# Side-chain changes in a minibinder against an archaeal Lrp/AsnC regulator

The site poses two chemical problems at once: an exposed strand edge needs hydrogen-bond partners, while the partly nonpolar helix beside it needs to be covered. The target is an Lrp/AsnC family transcriptional regulator from a Thermoprotei archaeon, and the binder is a 79-residue miniprotein. All structures and outcomes here are computed, without experimental confirmation.

Target sequence: MSGKTLDKLDIRLLSELFKDSRTSFSKLSKILKVPRTTIINRVERLIKNGIVRKFTIIPGYQNLGYIFLAFVLVRVRRGGGVRVSSTQVSLAKRILEESSMRENLPWVEEAHIITGEYDILLKVRAKNWEEISRFLIEYLAGLEEVEHTNTLLCLLTVDEQRTPPLARDFEKR

Starting binder: MSVRVLDRFEVTRRGETLTLEIRQDDDGVIYLVVRFRDASGKEHSDRVYIAPGSARADAKRDAAAALYELAKAIVEARQ

The binder's fourth strand pairs with the target's strand at Thr149 to Leu153, and its helix lies against target Trp129, Ile132, Ser133 and Ile137. Each round modifies the current lead and is compared with it.

Round 1. The I74R change looks like a step backward in predicted binding. Ile74, on the binder's helix, packs against target Ser133 and Ile137, whereas the arginine variant cannot be placed reliably. A charge is probably unwelcome against this partly nonpolar patch. The starting design remains the lead.

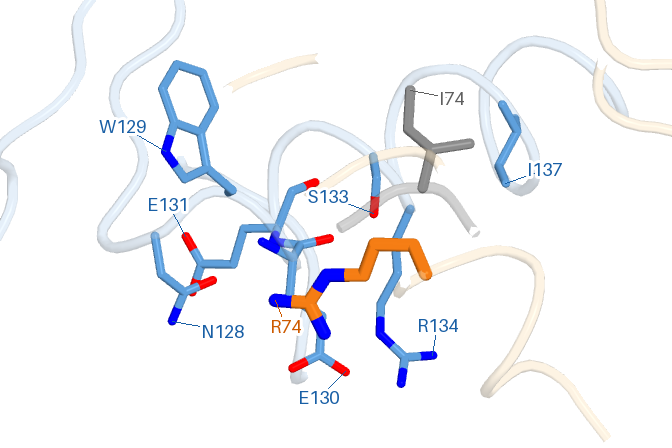
I74R near target Ser133 and Ile137, with the variant laid onto the earlier pose (old side chain gray, new one orange, target residues blue). These views use one predicted model apiece and draw its polar contacts as dashes; the text follows the consensus of the predictions, so the two can differ.

Round 2. When D46Y is modeled, the complex is destabilized. Asp46, on the binder's pairing strand, hydrogen-bonds to target Thr149, Thr151 and the Asn150 backbone. Tyrosine yields no dependable pose, plausibly because its ring cannot reproduce this compact polar network. The change is dropped.

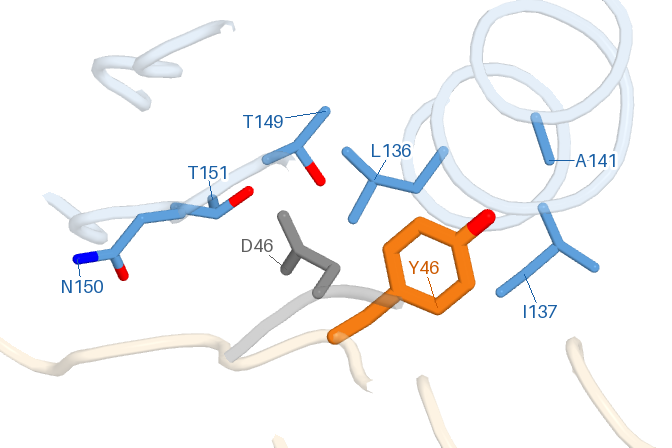
D46Y with target Thr149, Asn150 and Thr151.

Round 3. With V48L, predicted binding is likely weaker than that of the current lead. Val48, on the same strand, rests on target Thr151 and Leu153, and leucine leaves the binding geometry uncertain. Valine's shorter, β-branched shape may better suit both the strand and the available space, and it is retained.

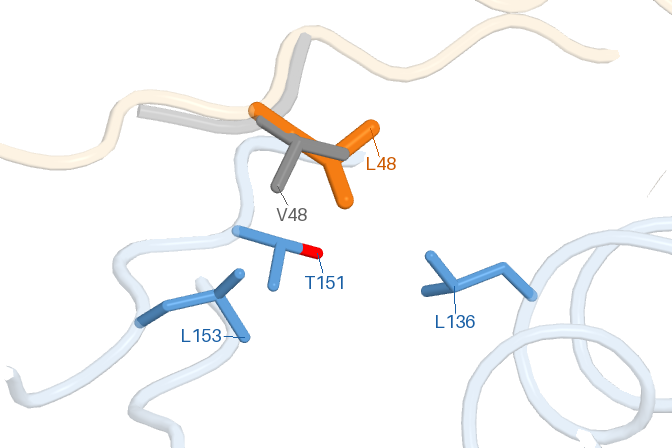
V48L with target Leu136, Thr151 and Leu153.

Round 4. Here H44Y is examined, and it enhances predicted binding. His44, early in the binder's pairing strand, contacts target Leu140, Ala141, His148 and Thr149. Tyrosine keeps these, reaches Leu136 and Val146, and hydrogen-bonds to Thr149, so a larger ring with a polar tip appears to suit this largely nonpolar pocket. The backbone of binder Glu43 also gains a hydrogen bond to target Arg77. This variant becomes the lead.

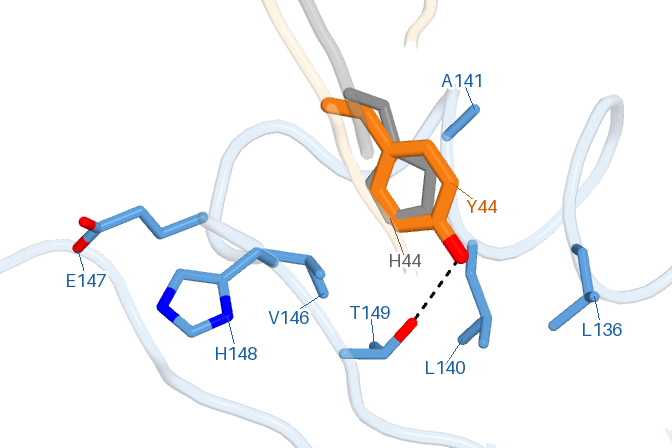
H44Y among target Leu136, Leu140, Ala141, Val146 and Thr149.

Round 5. Together, I50A and A77N are predicted to stabilize the complex. In the binder loop after the strand, alanine preserves isoleucine's contact with target Leu153. On the binder's helix, Ala77 only grazes target Ser133 and Glu138, while asparagine packs against Glu138 and hydrogen-bonds to it. That bond may help, but the two contributions cannot be separated. Both changes are carried forward.

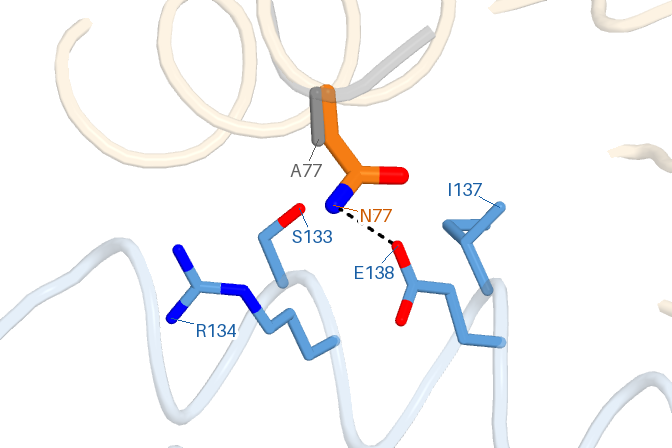
A77N with target Ser133, Arg134, Ile137 and Glu138.

Round 6. The Y44V variant looks like a large step backward in the prediction. Of the binder tyrosine's contacts with target Leu140, Ala141, Val146, His148 and Thr149, valine keeps only Ala141, and the side-chain hydrogen bond disappears. The binder's helix also loses contacts with target Ser133, Ile137 and Glu138, although binder Ala50 gains one with Leu155. Valine seems too small for the pocket, and Tyr44 stays.

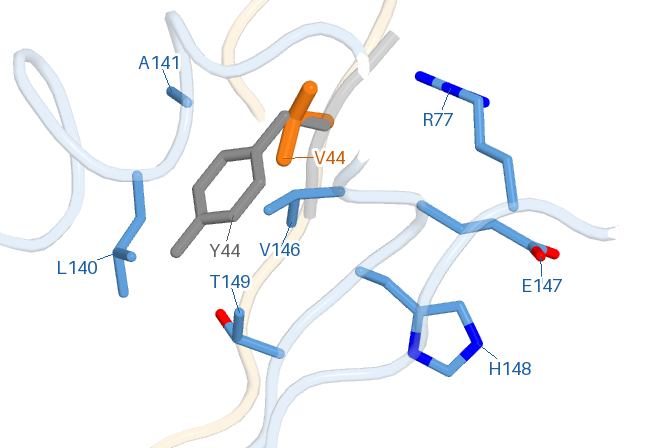
Y44V among target Leu140, Ala141, Val146, His148 and Thr149.

Round 7. When Y44L is modeled, the complex is strongly destabilized. Leucine, though larger than valine, likewise touches only target Ala141 and cannot hydrogen-bond to Thr149. Hydrophobicity alone thus appears insufficient; the position probably needs the reach of a ring, its polar group, or both. The lead is unchanged.

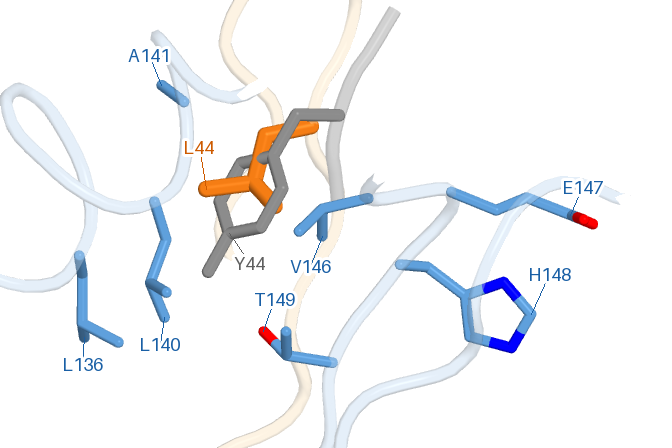
Y44L among target Leu136, Leu140, Ala141, Val146 and Thr149.

Round 8. For L70F, the computed interface is likely poorer than the current lead's. Leu70, on the binder's helix, packs against target Trp129, Ile132 and Ser133, and phenylalanine adds Leu136 and Leu153. However, binder Ala66 and Glu69 lose contact with Trp129, Ala73 loses its backbone hydrogen bond to Ser133, and Asn77 picks up target Glu130. The bulky ring may shift the helix, costing more than it gains. Leu70 is kept.

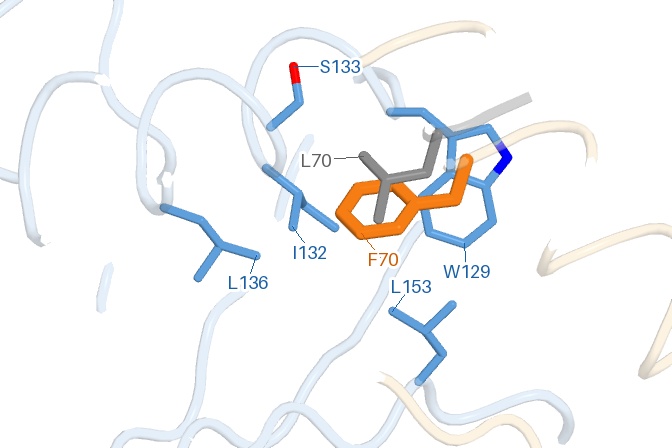
L70F with target Trp129, Ile132, Ser133, Leu136 and Leu153.

Round 9. The R47H change enhances predicted binding. Both residues pair the binder's strand with target Thr149 and Thr151 through backbone hydrogen bonds, but histidine also packs against target His148. Nearby, binder Ser45 gains hydrogen bonds to His148 and the Glu147 backbone. Ring-to-ring contact and longer strand pairing plausibly explain the gain, and this variant becomes the lead.

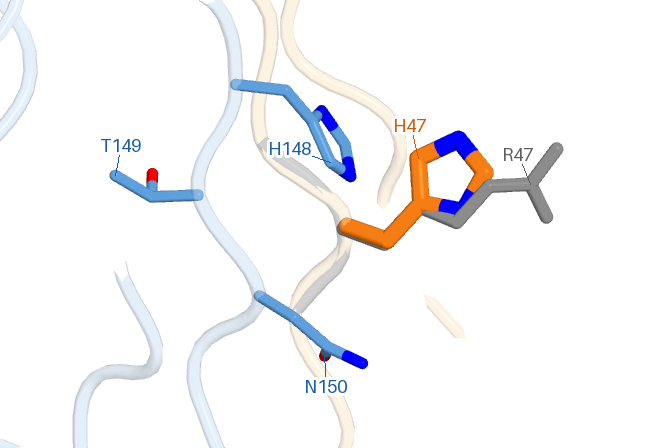
R47H with target His148, Thr149 and Asn150.

Round 10. Combining V34A with L70M is predicted to destabilize the complex greatly. Position 34, on the binder's third strand, hardly reaches target Ile137 in either form, and Met70 touches target Trp129 and Ile132 as leucine does. Elsewhere, binder Lys42 and Asp46 each lose a hydrogen bond to the target backbone and Ala73 leaves Trp129, while Tyr44 gains contact with Leu136. The contacts at the changed positions do not explain so large a loss, and neither change can be blamed alone. Both are dropped.

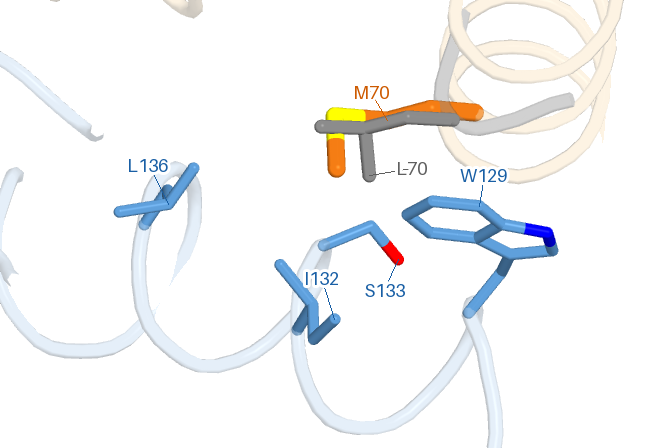
L70M with target Trp129, Ile132, Ser133 and Leu136.

Round 11. In the model, Y49E looks like a setback. Tyr49, at the end of the binder's pairing strand, covers target Asn150 and Leu152. Glutamate keeps the backbone pairing and the Leu152 contact but loses Asn150, and binder Lys42 and Asp46 give up hydrogen bonds to the target backbone. A broad ring probably covers this surface better than a flexible, charged chain. Tyr49 remains.

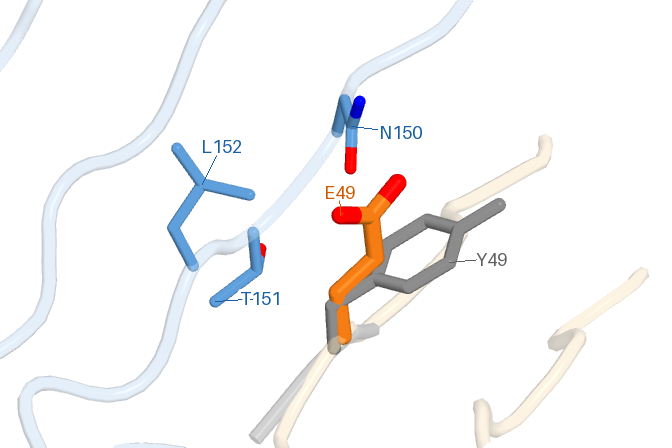
Y49E with target Asn150, Thr151 and Leu152.

Round 12. When D46Y is modeled again, now in the current lead, the complex is strongly destabilized. Binder Asp46 here hydrogen-bonds to target Thr149 and Thr151 and to the backbone of Asn150 and Thr151, and it touches Leu136. Tyrosine again gives no reliable placement, which suggests that the intervening changes have not relaxed the need for a small polar residue. Asp46 stays.

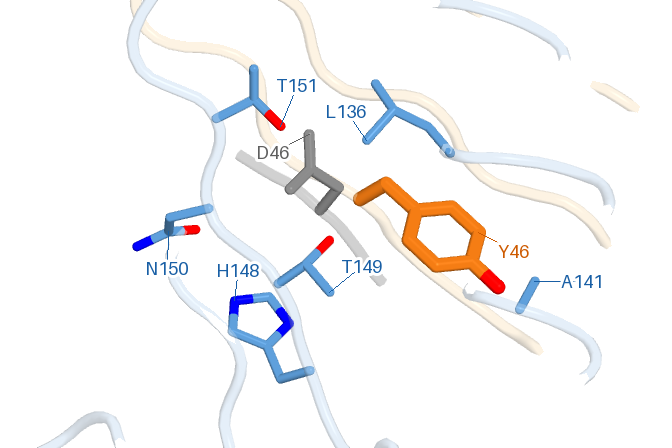
D46Y with target Leu136, Thr149, Asn150 and Thr151.

Round 13. With N77S, predicted binding is about equal to that of the current lead. The binder's serine hydrogen-bonds to target Ser133 in place of asparagine's bond to Glu138, while binder Ala73 loses its own bond to Ser133. The Glu138 contact therefore seems dispensable. Asn77 is retained.

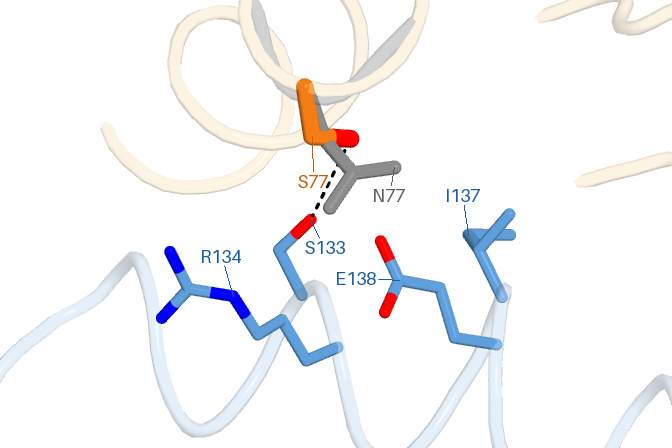
N77S with target Ser133, Arg134, Ile137 and Glu138.

Round 14. Here N77K is examined, and it diminishes predicted binding. The binder's lysine replaces the hydrogen bond to target Glu138 with a salt bridge, but it also lies against the positively charged target Arg134. Hydrogen bonds from binder Lys42 and Ala73 are lost as well. Repulsion may outweigh the new ion pair, and the change is dropped.

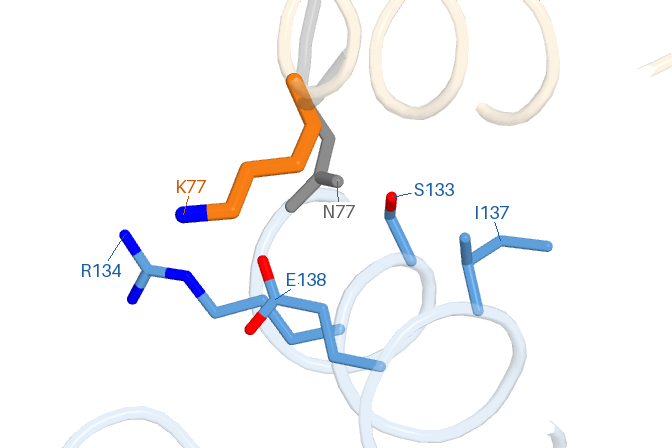
N77K with target Ser133, Arg134, Ile137 and Glu138.

Round 15. The I74M change is predicted to stabilize the complex. Methionine keeps isoleucine's contacts with target Ser133 and Ile137 and extends to Leu136. Binder Leu18 now reaches Ile137 and Tyr44 reaches Leu136, although Ala73 loses its hydrogen bond to Ser133. Given the result with arginine, extra length seems useful here when it is nonpolar. This variant becomes the lead.

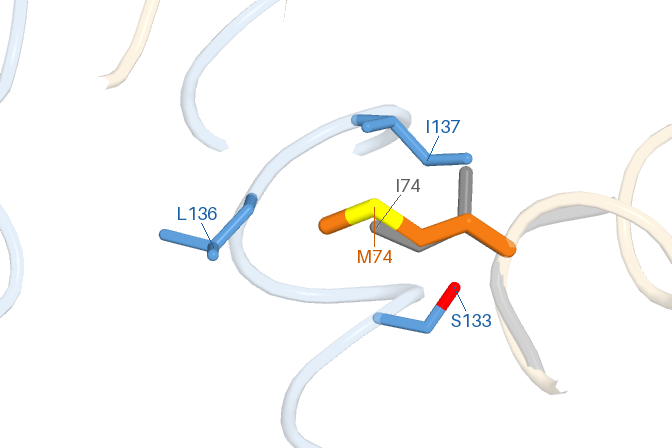
I74M with target Ser133, Leu136 and Ile137.

The best design overall carries H44Y, R47H, I50A, I74M and A77N. It is predicted to bind far better than the starting design, with a confidently modeled interface.

Final binder: MSVRVLDRFEVTRRGETLTLEIRQDDDGVIYLVVRFRDASGKEYSDHVYAAPGSARADAKRDAAAALYELAKAMVENRQ

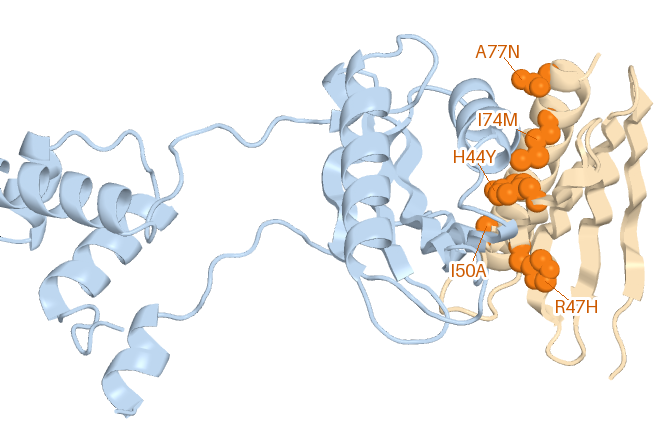
The final complex, with the target pale blue, the binder pale orange and side chains that differ from the start as orange spheres.

The predictions favor a binder that pairs its backbone with target Glu147 to Leu153 and supports that pairing with well-fitted side chains. On the binder's strand, they favor tyrosine at 44 to span target Leu136, Leu140 and Val146 and bond to Thr149, aspartate at 46 between the target's threonines, and histidine at 47 against His148. Compact valine at 48 and aromatic tyrosine at 49 complete the strand. On the binder's helix, they favor leucine at 70 against target Trp129 and Ile132, methionine at 74 over Leu136 and Ile137, and a small, neutral polar residue at 77. They disfavor valine or leucine at 44, the bulkier residues tried at 46, 48 and 70, glutamate at 49, and positive charge at 74 or 77.